# A nanobody against a bacterial transcriptional regulator

The surface this binder covers is part helix, part strand and part loop. It mixes aromatic and aliphatic side chains with charged ones, and offers backbone groups for hydrogen bonding. It belongs to a bacterial transcriptional regulator, possibly a single domain of the full protein.

Target sequence: MKAIIEVKRRGSVFNPARKQIAEAGRGRTPDYRLSFESARTLFAELTPARLDLLNTLRGLGPSSVYALAKAAGRNYSNVHTDIARLTELGLVDRNEDDTVEVKFNAVEIRMALEQAA

The binder is a nanobody (VHH) of 126 residues, with three variable loops, CDR1, CDR2 and CDR3.

Starting sequence: QVQLVESGGGPVEAGGSLRLSCAASGRTLDNYDVAWFRQAPGKEREFLSVLFATPGATSIADSVKGRFTMSRDPAKITVYLQMNGLKPEDTAVYYCAATSRGVYGPSQMEKNMEDWGQGTQVTVSS

Numbering is sequential along each chain and follows no antibody scheme. All structures and outcomes here are computed predictions, untested by experiment.

Each variant is made by mutating the running best, and its mutations are kept only if it comes out ahead. We begin with the starting design, which has no reliably modelled position on the target.

## 1. Ser59Phe + Lys111Leu

Binder Ser59 lies in CDR2 and Lys111 in CDR3, and neither has known contacts yet. With both made hydrophobic, where does predicted binding stand relative to the running best?

Result: Behind it, in the prediction.

The variant has no dependable placement either, so contacts cannot explain the loss.

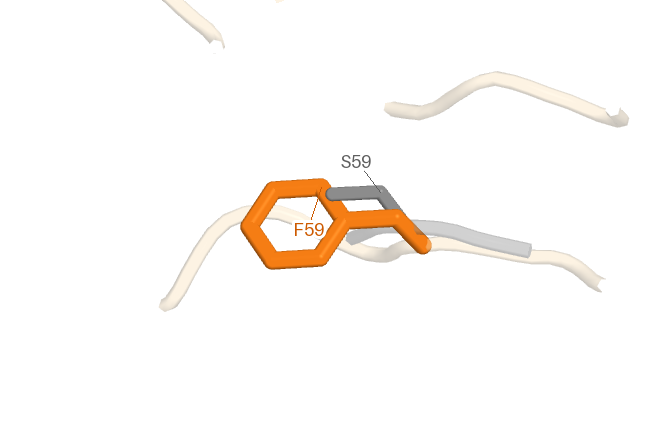
Ser59Phe, with the old binder laid onto the new pose and no target residue near enough to draw; close-ups show old side chains in gray, new ones in orange and target residues in blue. These views use one predicted model apiece and draw its polar contacts as dashes; the description keeps to bonds found in a majority of the models.

## 2. Gly105Glu + Gln108Lys

These mutations put opposite charges into CDR3, at positions with no established partners. What is the net effect on modelled binding?

Result: A predicted net loss.

The binder still finds no settled position, and we cannot tell which mutation costs more.

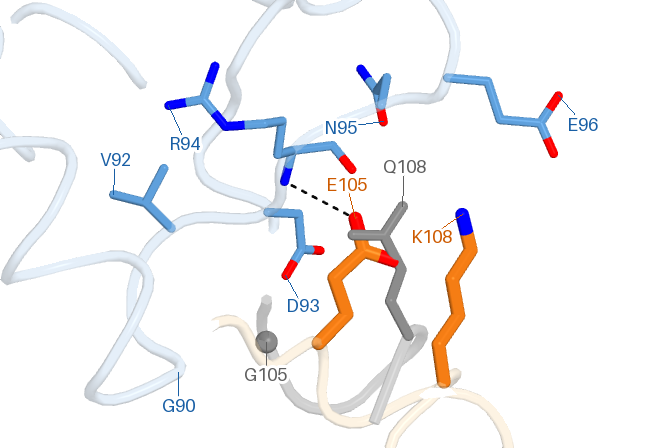
Gly105Glu + Gln108Lys, with target Gly90 and Val92 through Glu96.

## 3. Phe52Tyr

Imagine a binder that differs only by a hydroxyl on the ring of Phe52, a CDR2 residue with no assigned contacts. How would its predicted affinity compare?

Result: Lower computed affinity than the running best.

The hydroxyl alone is responsible, but without a trustworthy complex we cannot say why.

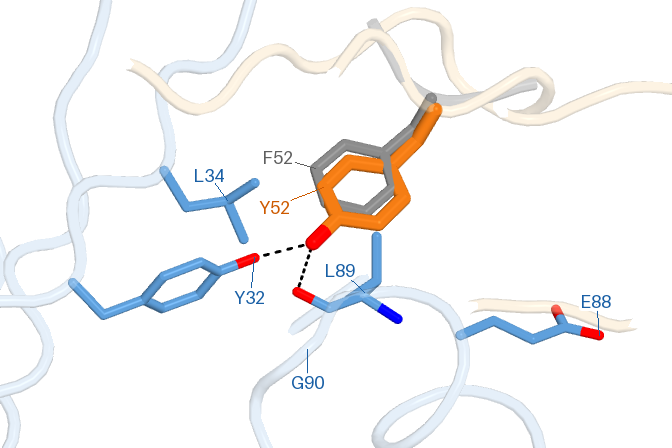
Phe52Tyr, with target Tyr32, Leu34, Glu88, Leu89 and Gly90.

## 4. Phe52Gln + Gly56Met + Ser107Asp

CDR2 trades a ring for an amide and a glycine for a long side chain, while CDR3 gains an acid. None of the old residues has known partners. How does the modelled interaction change?

Result: It is predicted to diminish.

The placement remains uncertain, and the cause is hidden among the three mutations.

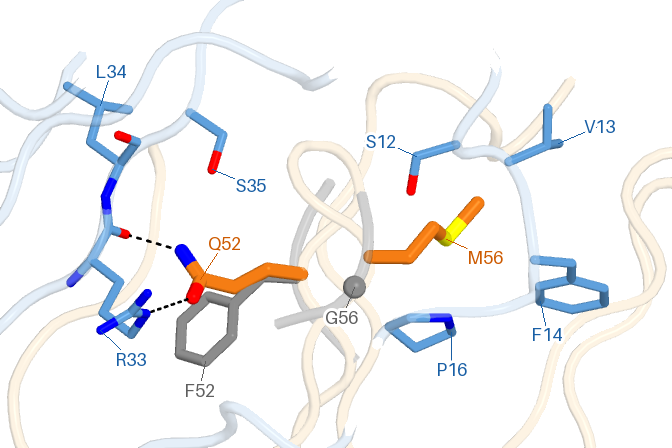
Phe52Gln and Gly56Met, with the old binder laid onto the new pose, near target Phe14, Arg33, Leu34 and Ser35.

## 5. Ala57Gly + Ser107Tyr

Again with no contacts to guide us, CDR2 loses a methyl group and CDR3 gains an aromatic ring. Is this variant predicted to be a stronger binder?

Result: No, it is modelled as weaker.

No reliable complex emerges to explain it. The starting design remains the running best.

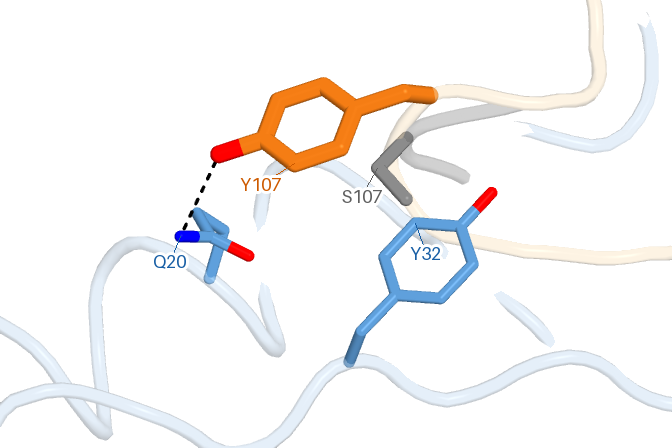
Ser107Tyr, with the old binder laid onto the new pose, near target Gln20 and Tyr32.

## 6. Pro106His

Pro106 in CDR3 has no established contacts, and its ring restricts the loop's backbone. What would you expect histidine to do to binding, if anything?

Result: Strengthen it, the prediction says. Pro106His is carried forward.

The binder now has a well-defined position. His106 nestles against target Met1, Tyr32, Gly90 and Phe104. Both its backbone and its side chain hydrogen-bond to the backbone of target Gly90, and both also bond to target Asp93.

Proline has neither a backbone NH nor a polar side chain. Histidine supplies both, along with a flat ring suited to aromatic neighbours, which probably explains the gain.

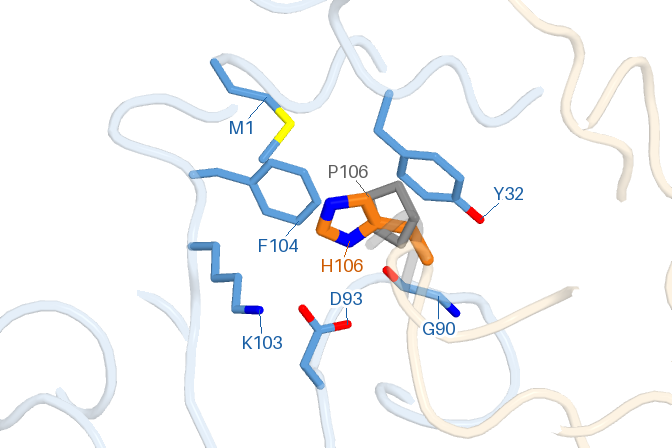
Pro106His, with target Met1, Tyr32, Gly90, Asp93, Lys103 and Phe104.

## 7. Gly56Lys + Ser107Arg

Binder Gly56 pairs backbone to backbone with target Glu37, and Ser107 hydrogen-bonds to target Asp93. If both become positively charged, where does predicted binding stand?

Result: Far behind the running best, as computed.

The defined placement is lost. Opposite charges look attractive on paper, but these long side chains may not fit where small residues approach the target closely.

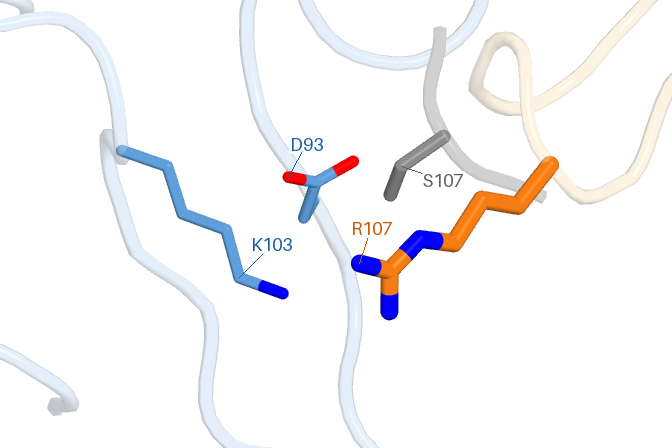
Ser107Arg, with target Asp93 and Lys103.

## 8. His106Gly

Binder His106 touches target Met1, Tyr32 and Phe104 and bonds to Gly90 and Asp93. What is the net predicted effect of removing its side chain?

Result: A large net loss in modelled binding.

The complex becomes uncertain again. Glycine has a backbone NH too, so merely being rid of proline is insufficient. The histidine side chain appears to be an anchor.

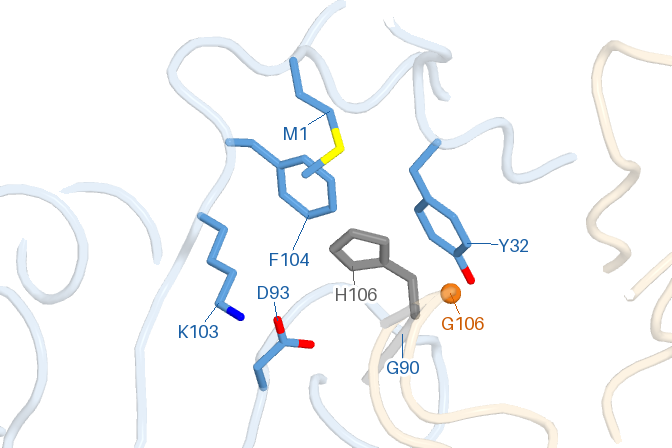
His106Gly, with target Met1, Tyr32, Gly90, Asp93 and Phe104.

## 9. Ala57Asn + Tyr104Asp + Ser107Lys

Binder Ala57 rests on target Phe36. Binder Tyr104 lies against target Thr87 and pairs with the backbone of Arg94, while Ser107 bonds to target Asp93. With all three replaced, how would predicted affinity compare?

Result: Much lower computed affinity.

No reliable placement survives. Polar groups may be unwelcome at the two packing positions, or lysine too long at 107; this variant cannot separate those possibilities.

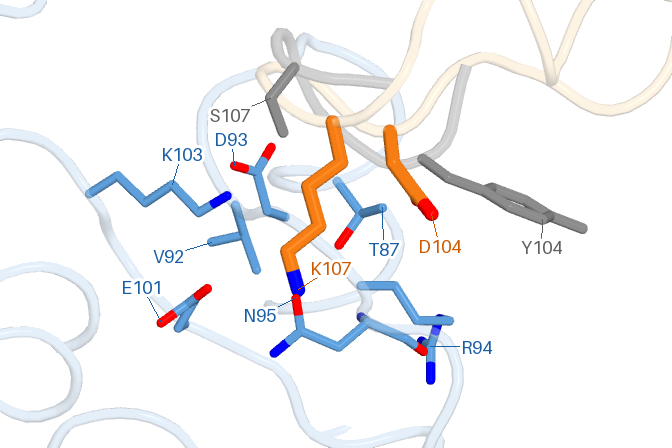
Tyr104Asp and Ser107Lys, laid onto the earlier design's pose, with target Thr87, Asp93, Arg94 and Lys103.

## 10. Phe52Leu + Ala57Pro + Tyr104Leu

Binder Phe52 sits against target Leu34 and Leu89, Ala57 against target Phe36, and Tyr104 beside target Thr87 and Arg94. All the replacements are nonpolar. How does the modelled interaction change?

Result: It is predicted to diminish greatly.

The binder no longer settles on the target. Leucine may fill the space at 52 poorly, or proline may distort CDR2, but no single mutation can be blamed.

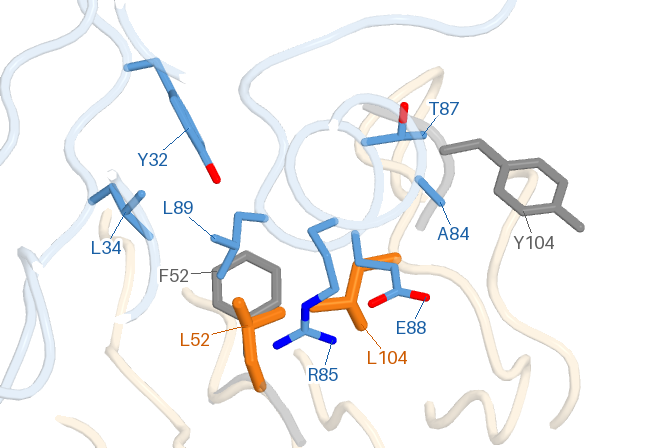
Phe52Leu and Tyr104Leu, laid onto the earlier design's pose, with target Leu34, Thr87, Glu88 and Leu89.

## 11. Gly105Val

Binder Gly105, next to the histidine, makes a backbone hydrogen bond with the backbone of target Thr87. Does valine here give a stronger predicted binder?

Result: No, a far weaker one in the model.

This mutation alone removes the defined placement. The loop may need a backbone shape that glycine adopts easily, or there may be no room for a side chain.

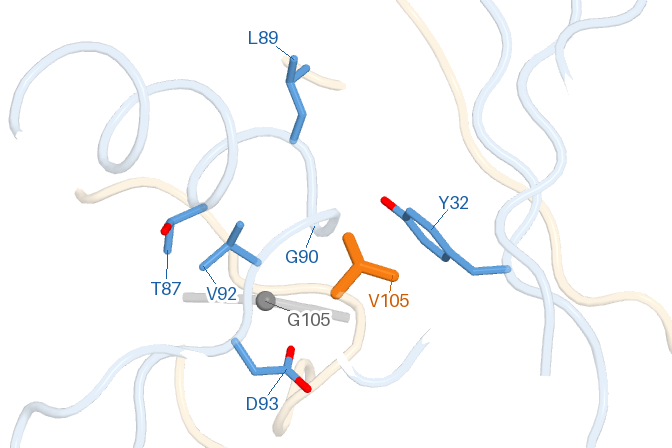
Gly105Val, laid onto the earlier design's pose, with target Thr87, Gly90, Val92 and Asp93.

## 12. Ser59Ile + Gly105Lys

Binder Ser59 touches target Tyr32 and hydrogen-bonds to the backbone of Arg33, while Gly105 pairs with target Thr87. What would you expect these larger residues to do to binding?

Result: Weaken it sharply, by prediction.

The complex is again unresolved. Isoleucine lacks serine's hydroxyl and lysine could crowd CDR3, so either might contribute.

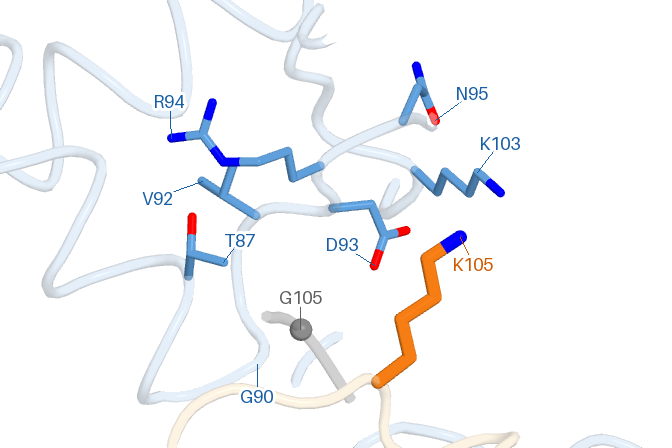
Gly105Lys, with target Thr87, Gly90, Asp93 and Arg94.

## 13. Gly105Lys

Now binder Ser59 stays, and only Gly105, the backbone partner of target Thr87, changes. Where does predicted binding stand?

Result: Far behind the running best in the model.

Lysine is enough to unsettle the complex, which leaves Ser59Ile unjudged. Since branched valine and flexible lysine both fare badly, the likely requirement is glycine itself.

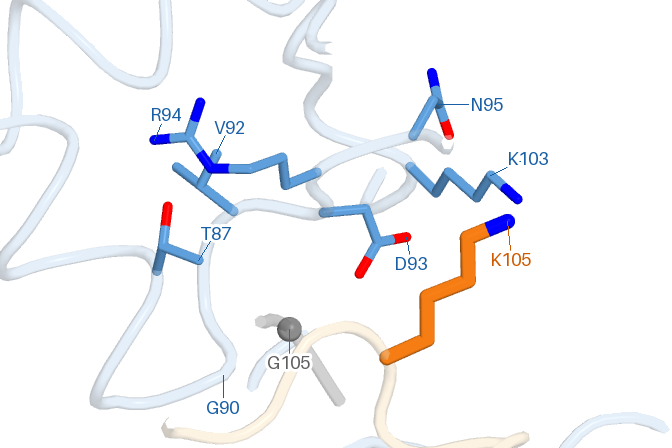
Gly105Lys alone, with target Thr87, Gly90, Val92 and Asp93.

## 14. Asp33His + Ser100Asn + Val103Ile

Binder Asp33 in CDR1 and Ser100 in CDR3 make no lasting target contact. Binder Val103 only grazes target Thr87, Glu88 and Gly90. What is the net predicted effect of changing all three?

Result: A net gain in computed binding. All three mutations are carried forward.

His33 hydrogen-bonds to target Glu88. Ile103 lies against the same glutamate and bonds to it through its own backbone, while Asn100 stays out of steady contact. Replacing an acid with a hydrogen-bond donor near Glu88 plausibly helps, as may isoleucine's extra reach, though neither is tested alone.

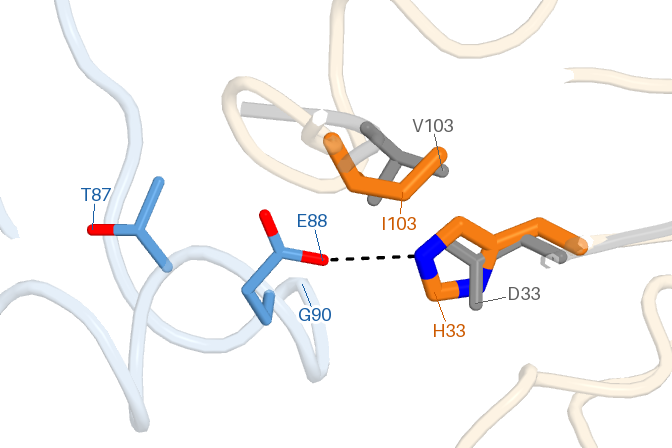
Asp33His and Val103Ile, with target Thr87, Glu88 and Gly90.

## 15. Gly56Thr + Ile103Thr

Binder Gly56 pairs with the backbone of target Glu37, and Ile103 leans on target Glu88. Imagine threonine at both positions. How would predicted affinity compare?

Result: Lower modelled affinity.

Thr56 touches Glu37 without the backbone bond, and Thr103 leaves Glu88, only brushing target Thr87 and Arg94. Elsewhere, binder Ile60 loses its backbone pairing with target Arg33, and Ser107 its bond to target Lys103. New contacts, such as binder Pro55 against target Glu45, apparently fail to compensate.

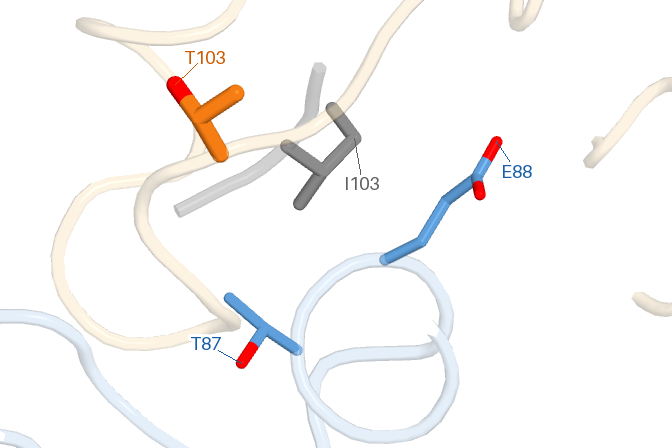
Ile103Thr, with target Thr87 and Glu88.

## 16. Gly56Asn

Here only binder Gly56, the backbone partner of target Glu37, is replaced. How does asparagine alter the modelled interaction?

Result: The predicted interaction is diminished.

Like threonine, Asn56 touches Glu37 but loses the backbone bond. Binder Pro55 gains contact with target Phe36 and Glu45, while Lys111 loses its salt bridge to target Glu96. A side chain at 56 probably shifts CDR2, with effects that spread across the interface.

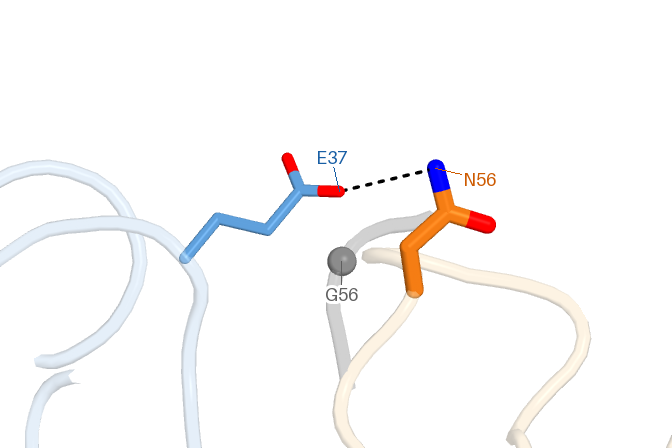
Gly56Asn, with target Glu37.

## 17. Gly56Lys + Ile103Arg + Gly105Ser

Binder Gly56, Ile103 and Gly105 contact target Glu37, Glu88 and Thr87, respectively. With positive charges offered to both glutamates and a small side chain at 105, is this a stronger predicted binder?

Result: No, it is computed to be much weaker.

The binder has no dependable placement. Losing both glycines could account for that, so we learn little about arginine at 103.

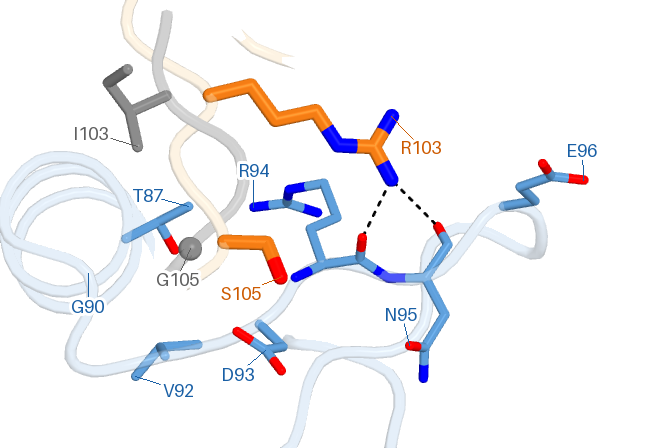
Ile103Arg and Gly105Ser, with target Thr87, Gly90, Asp93 and Arg94.

## 18. Thr54Val + Tyr104Leu

Binder Thr54 in CDR2 lies against target Glu45, Arg85 and Leu89 and hydrogen-bonds to Arg85. Binder Tyr104 pairs with the backbone of target Arg94. What would you expect aliphatic residues here to do to binding?

Result: Strengthen it, according to the model. Both mutations are carried forward.

Val54 keeps the same neighbours without the hydrogen bond, suggesting that shape matters more here than the hydroxyl. Leu104 keeps the backbone pairing and also packs against Arg94, whose side chain has a nonpolar stem.

Elsewhere, binder His33, His106 and Met109 gain packing with target Glu88, Lys103 and Tyr32, respectively. Binder Asp62 loses some contacts but also escapes the like charge of target Asp31. Credit cannot be divided between the mutations, although Tyr104Leu is evidently tolerated here, which points suspicion in variant 10 toward its companions.

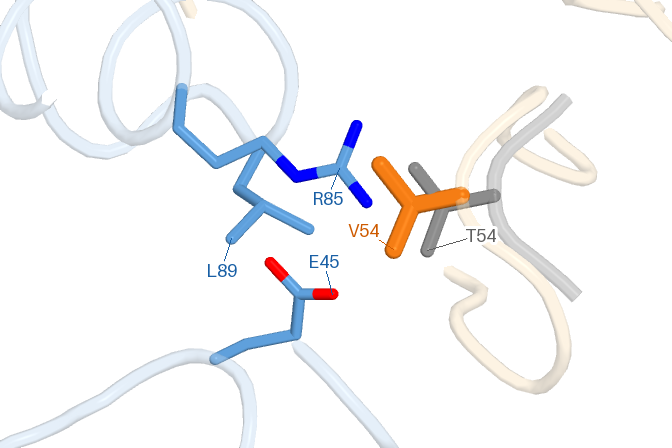
Thr54Val, with target Glu45, Arg85 and Leu89.

## What this target wants from a binder

Variant 18 is the overall best, with a well-defined modelled interface and far better predicted binding than the start. It carries Asp33His + Thr54Val + Ser100Asn + Val103Ile + Tyr104Leu + Pro106His.

Final sequence: QVQLVESGGGPVEAGGSLRLSCAASGRTLDNYHVAWFRQAPGKEREFLSVLFAVPGATSIADSVKGRFTMSRDPAKITVYLQMNGLKPEDTAVYYCAATNRGILGHSQMEKNMEDWGQGTQVTVSS

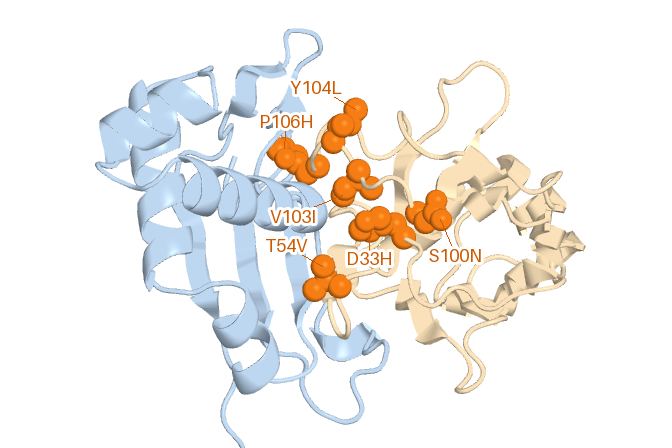
The final complex, with the target in pale blue, the binder in pale orange and side chains that differ from the start as orange spheres.

In CDR3, the predictions most clearly favor histidine at 106, lying among target Tyr32 and Phe104 and bonding to Gly90 and Asp93. They favor glycine just before it and, less certainly, a small serine just after it, bonding to target Asp93 and Lys103. Aliphatic residues suit binder positions 103 and 104, against target Glu88 and Arg94. Binder His33 also bonds to Glu88, and Lys111 forms a salt bridge with target Glu96.

In CDR2, they favor nonpolar Phe52 and Val54 around target Leu89, and small residues along the target's Arg33 to Glu37 stretch. There, binder Gly56 and Thr58 pair with the backbone, Ala57 rests on Phe36, and Ser59 bonds to the backbone of Arg33.

The predictions argue against side chains at binder positions 56 and 105, proline or glycine at 106, and probably bulk at 107. They also discourage adding long positive residues simply because a target acid is nearby: on this surface, close fit and backbone hydrogen bonds appear to count for more.